Redesigning a minibinder for a CdiI immunity protein

The target is a CdiI immunity protein domain-containing protein from Candidatus Magasanikbacteria.

Target sequence: MFEISQDTQAEIEDIAAYLSQVYGFDFPLDVLEDCYSQVRDVPAVRSIAERVRARIEIDPDDIFDDERMGRHLSRLQRAFQFYVDEHLS

Starting binder: SNFLKGFKSKQGRIIIRILVRIIYRKVKKMSKEERKKYLKKFKKYVEKLIKKNPELREELEKVKKKIEKAMEDLSPAAIAEILLQYFKALA

All structures and binding effects here are predictions from computer models, not measurements.

Could R17W/I23L give the binder a tighter predicted hold on the target? In the starting binder, our initial reference, Arg17 of the first helix grazes the target's Pro28, and Ile23 rests on its Ile58 and Pro60.

Result: Yes, a much tighter modelled hold, and this mutant becomes the reference. The binder repositions, with Trp17 against the target's Leu19, Phe27, Val31 and Ala49, while Leu23 keeps the same partners. Covering that hydrophobic patch may help, though the two changes are not separated.

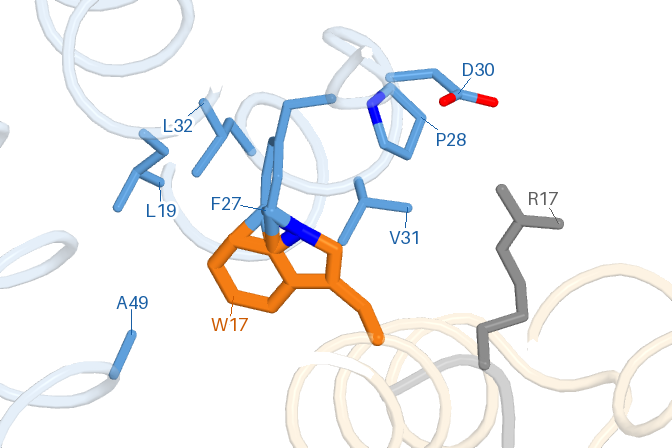
R17W near target Leu19, Phe27, Val31 and Ala49, with the old side chain gray, the new one orange and target residues blue. The close-ups each come from a single predicted structure, whose polar contacts are dashed; some don't hold up in repeat predictions, and the text doesn't count them.

Does F3Y/W17R improve predicted binding? The binder's Phe3, in its N-terminal loop, lies on target Asp66, Met69 and Leu73, and Trp17 covers the hydrophobic patch.

Result: No, predicted binding is worse. Tyr3 keeps the same neighbors, while Arg17 touches target Pro28 and forms a salt bridge with Asp30. That ion pair probably fails to replace the lost packing.

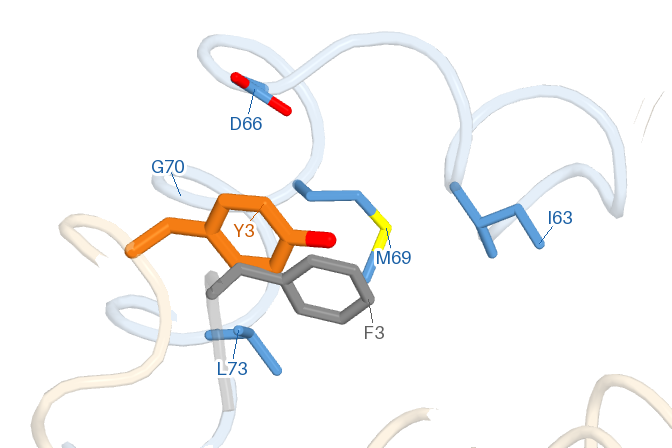
F3Y beside target Asp66, Met69 and Leu73.

Does W17V/R21F raise, lower or preserve predicted binding? Trp17 sits on its patch, and one turn along the binder's helix, Arg21 hydrogen-bonds to target Tyr23 and presses against the similarly charged Arg53.

Result: It lowers it in the model. The binder shifts, Val17 meets only target Cys35, Phe21 finds Phe27, and contacts with Asp34 disappear. Relieving the charge repulsion apparently does not make up for these losses.

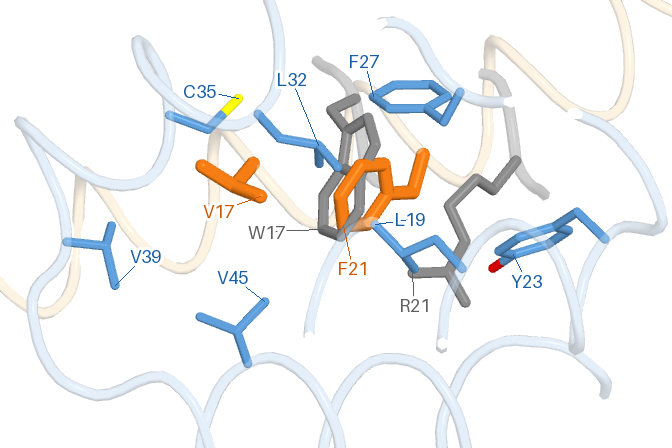
W17V and R21F among target Leu19, Tyr23, Phe27 and Cys35.

Could you tell me whether F7L/R21N improves predicted affinity? Phe7, in the binder's opening loop, leans on target Leu73 and Gln77, while Arg21 contacts Tyr23 and Arg53.

Result: No, predicted affinity drops. Leu7 only brushes target Leu73, and Asn21 touches Arg53 but loses the bond to Tyr23. Both side chains are smaller, and either loss of reach could be responsible.

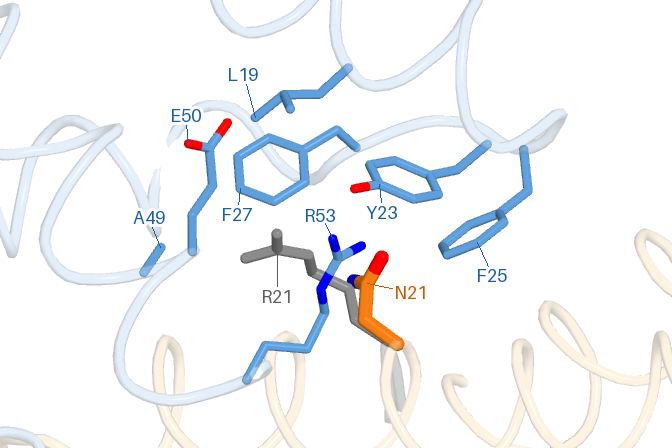
R21N near target Tyr23 and Arg53.

Could Y24R/K28R tighten the modelled hold? In the binder's first helix, Tyr24 lies against target Tyr23 and Phe25 and hydrogen-bonds to the Tyr23 backbone. Lys28 has no consistent partner.

Result: No, the predicted hold is far looser. Arg24 makes no lasting contact, Arg28 just skims target Gly24, and the binder's Trp17 loses Leu19 and Ala49. Giving up aromatic packing in this orientation is a plausible cause.

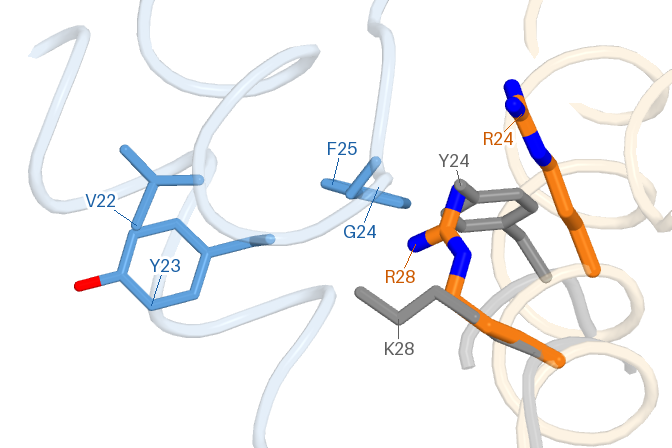
Y24R and K28R beside target Val22, Tyr23, Gly24 and Phe25.

Does F3Y/R21D improve computed binding? The binder's Phe3 contacts target Asp66, Met69 and Leu73, and its Arg21 bonds to Tyr23 next to Arg53.

Result: Yes, computed binding improves, making this the new reference. Tyr3 adds a hydrogen bond to the backbone of target Ile63. Asp21 still bonds to Tyr23 and now forms a salt bridge with Arg53. Turning repulsion into attraction is a likely benefit, though the tyrosine may also contribute.

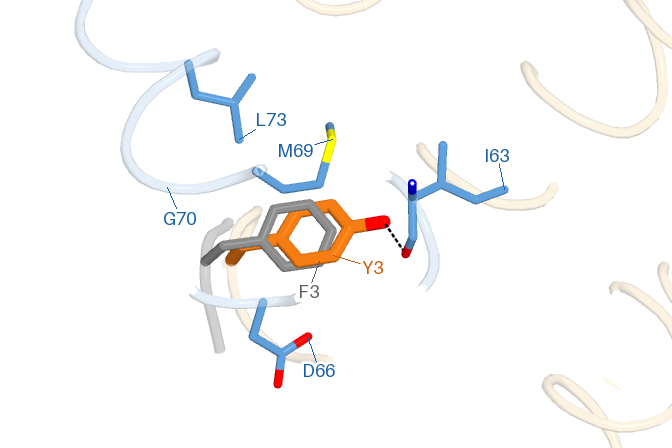
F3Y with target Ile63, Asp66, Met69 and Leu73.

Does R25L/K41R raise, lower or preserve modelled binding? The binder's Arg25 rests on target Arg53 despite their like charges. Lys41, in its second helix, pairs with target Asp61 and lies on Phe64.

Result: It roughly preserves modelled binding, so the reference stands. Leu25 still touches Arg53, and Arg41 keeps both the salt bridge and the Phe64 contact. Either positive side chain seems acceptable at 41, and removing the charge at 25 brings no evident gain.

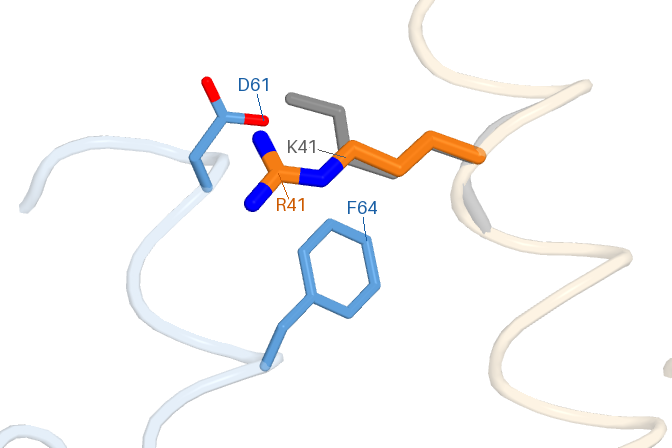
K41R with target Asp61 and Phe64, the old binder overlaid on the new pose.

Can you say whether Y3I/I22D improves predicted affinity? The binder's Tyr3 bonds to the target's Ile63 backbone and covers Asp66, Met69 and Leu73. Its Ile22 nestles against target Arg53, Ile56 and Ile58.

Result: No, predicted affinity falls sharply. Ile3 keeps the packing but cannot make the side-chain hydrogen bond. Asp22 pairs with Arg53 but abandons both isoleucines. Placing a charge at this largely hydrophobic site is probably costly, even with a salt bridge available.

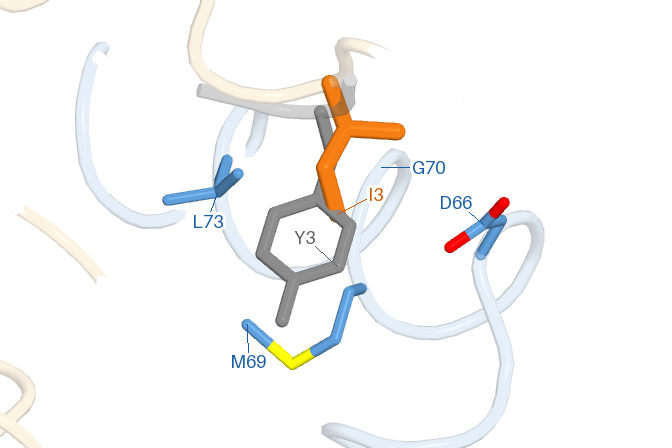
Y3I near target Asp66, Met69 and Leu73, the old binder overlaid on the new pose.

Could Y38W/E81I give a tighter predicted hold? Tyr38, in the binder's second helix, touches target Pro60 and Phe64 and bonds to the Pro60 backbone. Glu81, in the fourth helix, touches target Phe25.

Result: Yes, the modelled hold is tighter, and this mutant takes over as the reference. Trp38 keeps the bond and extends its packing to target Ile63, while Ile81 has no regular partner. The larger ring may suit this hydrophobic surface, but the whole binder also moves. Its Tyr3 loses the Ile63 bond, and its Trp17 now lies on target Val45 and Ala49.

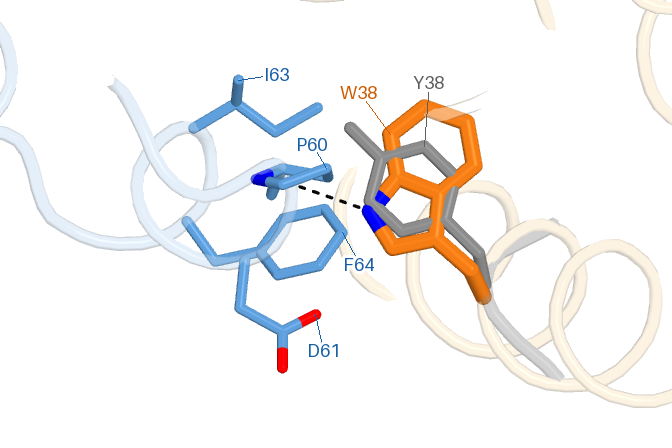
Y38W with target Pro60, Ile63 and Phe64, the old binder overlaid on the new pose.

Does I22L/L84A improve predicted binding? The binder's Ile22 contacts target Arg53, Ile56 and Ile58, while Leu84, in its fourth helix, has no stable contact with the target.

Result: No, predicted binding weakens. Leu22 keeps all three partners and Ala84 grazes target Val31, but the binder shifts and its Ile18 leaves target Phe80. The contacts at the changed positions offer no clear explanation.

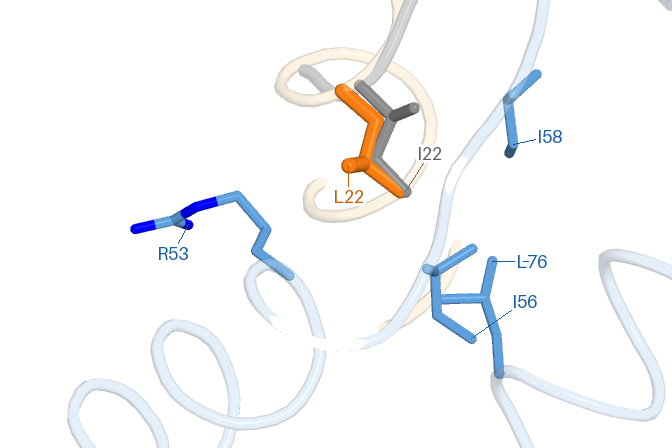
I22L among target Arg53, Ile56 and Ile58.

Does Y24L/R25G raise, lower or preserve computed binding? In the current reference, the binder's Tyr24 no longer holds any target residue steadily, and Arg25 lies against target Arg53.

Result: It lowers computed binding. Leu24 reaches target Tyr23, while Gly25 loses contact. Since leucine was tolerated at 25, the missing arginine is an unlikely explanation. Glycine may destabilize the helix, or the change at 24 may be unfavorable.

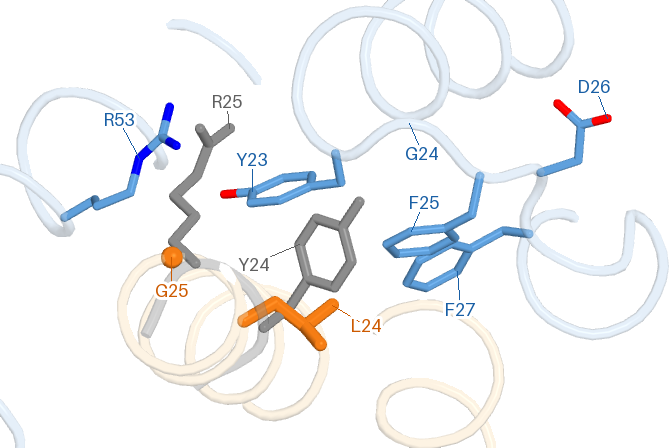
Y24L and R25G near target Tyr23, Phe25 and Arg53.

Could you tell me whether S1M/W38F improves modelled affinity? The binder's N-terminal Ser1 brushes target Asp66. Trp38 covers target Pro60, Ile63 and Phe64 and bonds to the Pro60 backbone.

Result: No, modelled affinity drops. The pose changes, and the Met1 backbone bonds to Asp66. Phe38 keeps the packing but loses the hydrogen bond, suggesting that this site prefers a ring with a donor, as in tyrosine or tryptophan.

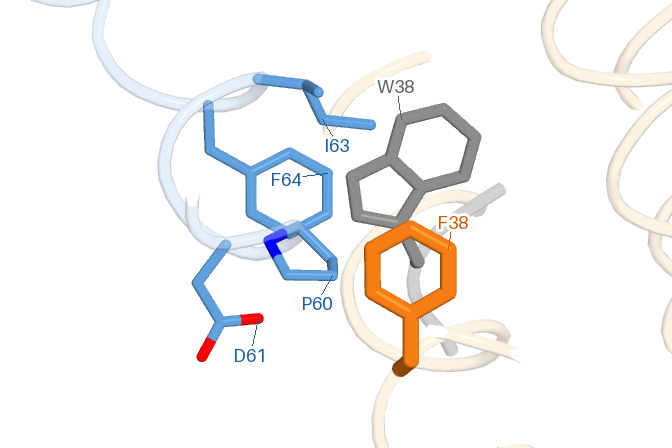
W38F beside target Pro60, Ile63 and Phe64.

Could W17R/D21R tighten the predicted hold? The binder's Trp17 rests on target Val45 and Ala49, and its Asp21 pairs with Arg53.

Result: No, the predicted hold is much looser. The binder moves, Arg17 barely reaches target Gln38 and Val39, and Arg21 faces Arg53 again. Swapping a salt bridge for like charges probably hurts, and the lost tryptophan may add to the cost.

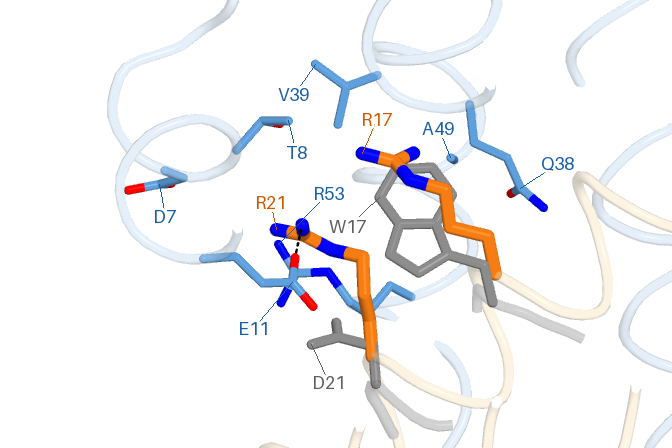
W17R and D21R near target Gln38, Val39, Ala49 and Arg53.

Does R13L/W17V improve computed binding? Arg13, in the binder's first helix, touches target Asp34 and hydrogen-bonds to Gln38, while Trp17 covers Val45 and Ala49.

Result: No, it is predicted to be roughly neutral, and the reference stays. Neither new residue keeps a steady contact, but the binder shifts and its Ile14 picks up target Val45. That may compensate, and it suggests Trp17 is dispensable in this arrangement.

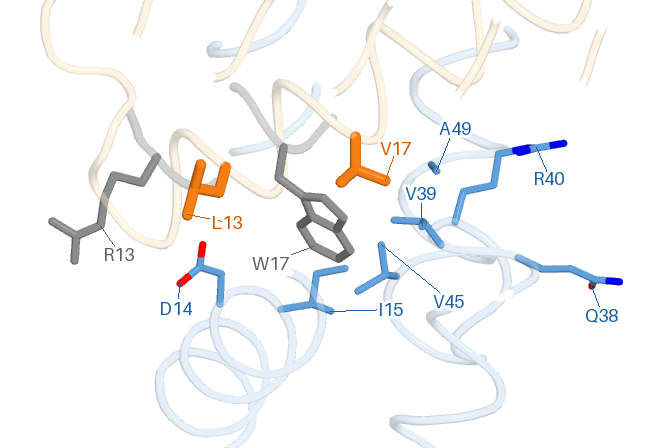
R13L and W17V near target Gln38, Val45 and Ala49.

Does Y45A/A78S raise, lower or preserve predicted binding? Tyr45, in the binder's second helix, lies on target Phe64 and bonds to Asp66. Ala78, in the fourth helix, has no regular target contact.

Result: It preserves predicted binding, leaving the reference unchanged. Ala45 still touches Phe64, Ser78 remains unengaged, and the binder's Tyr3 regains its bond to target Ile63. The bond to Asp66 appears to be replaceable.

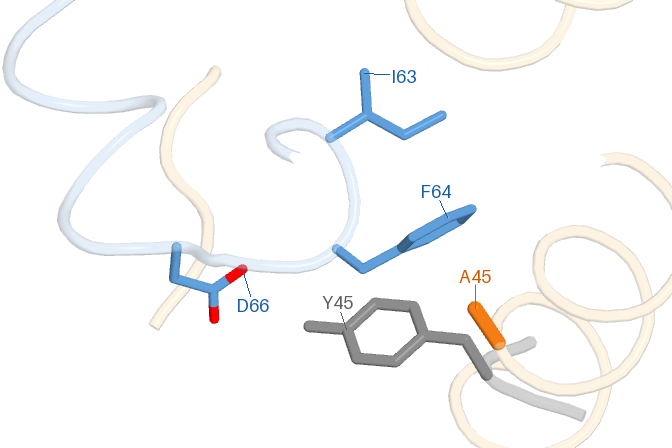
Y45A beside target Ile63, Phe64 and Asp66.

Can you say whether Y3F/K41L improves computed affinity? The binder's Tyr3 covers target Asp66, Met69 and Leu73, and Lys41 pairs with Asp61 while touching Phe64.

Result: No, computed affinity drops steeply. Leu41 keeps Phe64 but loses the salt bridge. The binder repositions, and its Phe3, Leu4 and Phe7 all leave target Leu73. Phe3 sat there comfortably in earlier designs, so the lost charge may matter, but the causes cannot be separated.

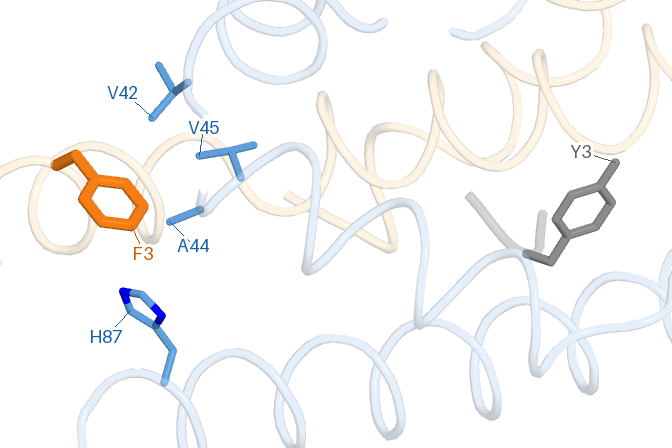
Y3F near target Val42, Ala44, Val45 and His87, the old binder overlaid on the new pose.

Could K10L/L19F give a tighter modelled hold? The binder's Lys10 touches target Gln38, and Leu19, midway along the first helix, sits on target Met69 and Leu76.

Result: No, the modelled hold is looser. Leu10 loses contact. Phe19 adds target Ile58 and Leu73, but the binder shifts and its Leu23 comes off Ile58. The ring may crowd this site despite touching more residues.

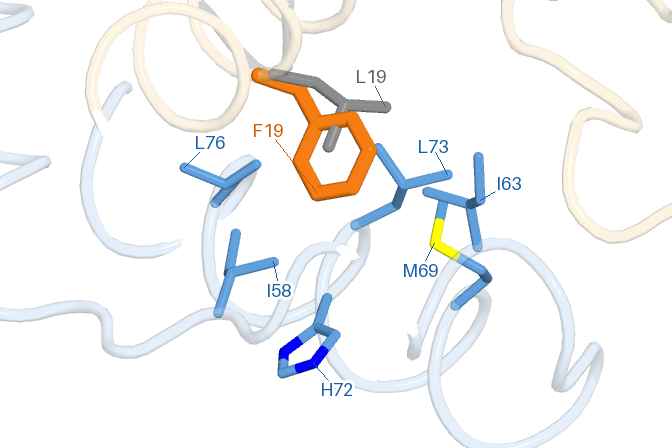
L19F among target Ile58, Met69, Leu73 and Leu76, the old binder overlaid on the new pose.

Does I15V/Y24F improve predicted binding? The binder's Ile15 sits against target Leu76, Gln77 and Phe80, while Tyr24 has no lasting partner.

Result: No, predicted binding is worse. Val15 keeps the same neighbors, and Phe24 meets target Val22 and Tyr23 as the pose changes. Valine may fill its site less completely, but the contacts do not settle the cause.

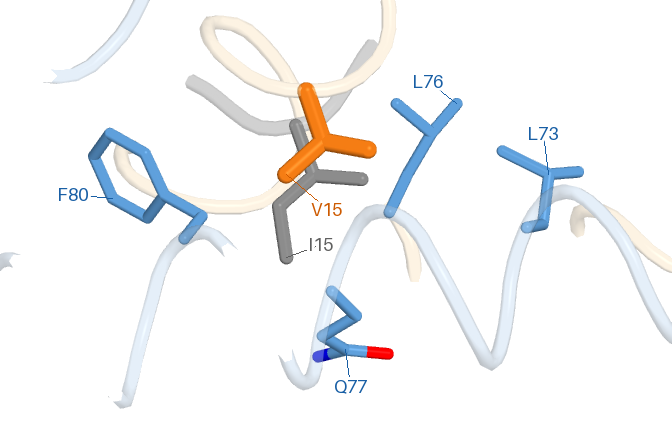
I15V against target Leu76, Gln77 and Phe80.

The best design is the reference reached with Y38W/E81I. It carries F3Y/R17W/R21D/I23L/Y38W/E81I and is predicted to bind far better than the start, with a confidently modelled interface.

Final binder: SNYLKGFKSKQGRIIIWILVDILYRKVKKMSKEERKKWLKKFKKYVEKLIKKNPELREELEKVKKKIEKAMEDLSPAAIAIILLQYFKALA

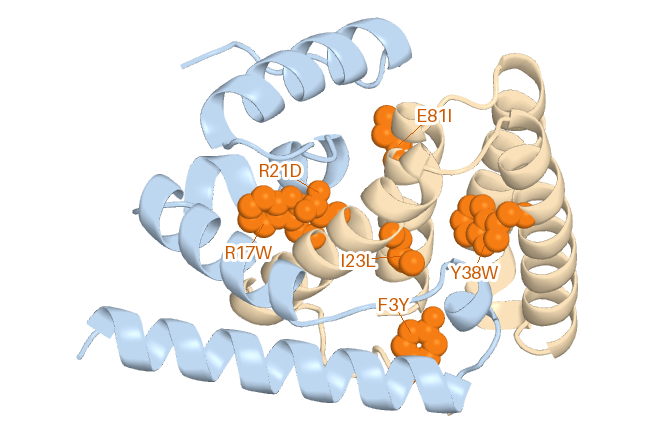
The final complex, with the target pale blue, the binder pale orange and side chains that differ from the start as orange spheres.

For this target, the predictions favor a hydrophobic helix face with well-placed charges beside it. Binder Ile15, Ile18, Leu19, Ile22 and Leu23 cover a surface including target Ile56, Ile58, Met69, Leu76 and Phe80, and aromatic residues at binder positions 3 and 7 cover target Leu73. Position 38 appears to suit a large ring that can donate a hydrogen bond to the target's Pro60 backbone. The favored charges are aspartate at binder position 21, facing target Arg53, and lysine or arginine at 41, facing target Asp61.

Tryptophan fares better than arginine at binder position 17, though valine can be tolerated in the final arrangement, and positions 13 and 45 also have some latitude. The predictions argue against arginine at 21, aspartate at 22, glycine at 25, an uncharged residue at 41, and reshaping the side chains at 7, 15, 19 or 22. Because every mutant paired two changes, each of these single-position preferences remains an inference.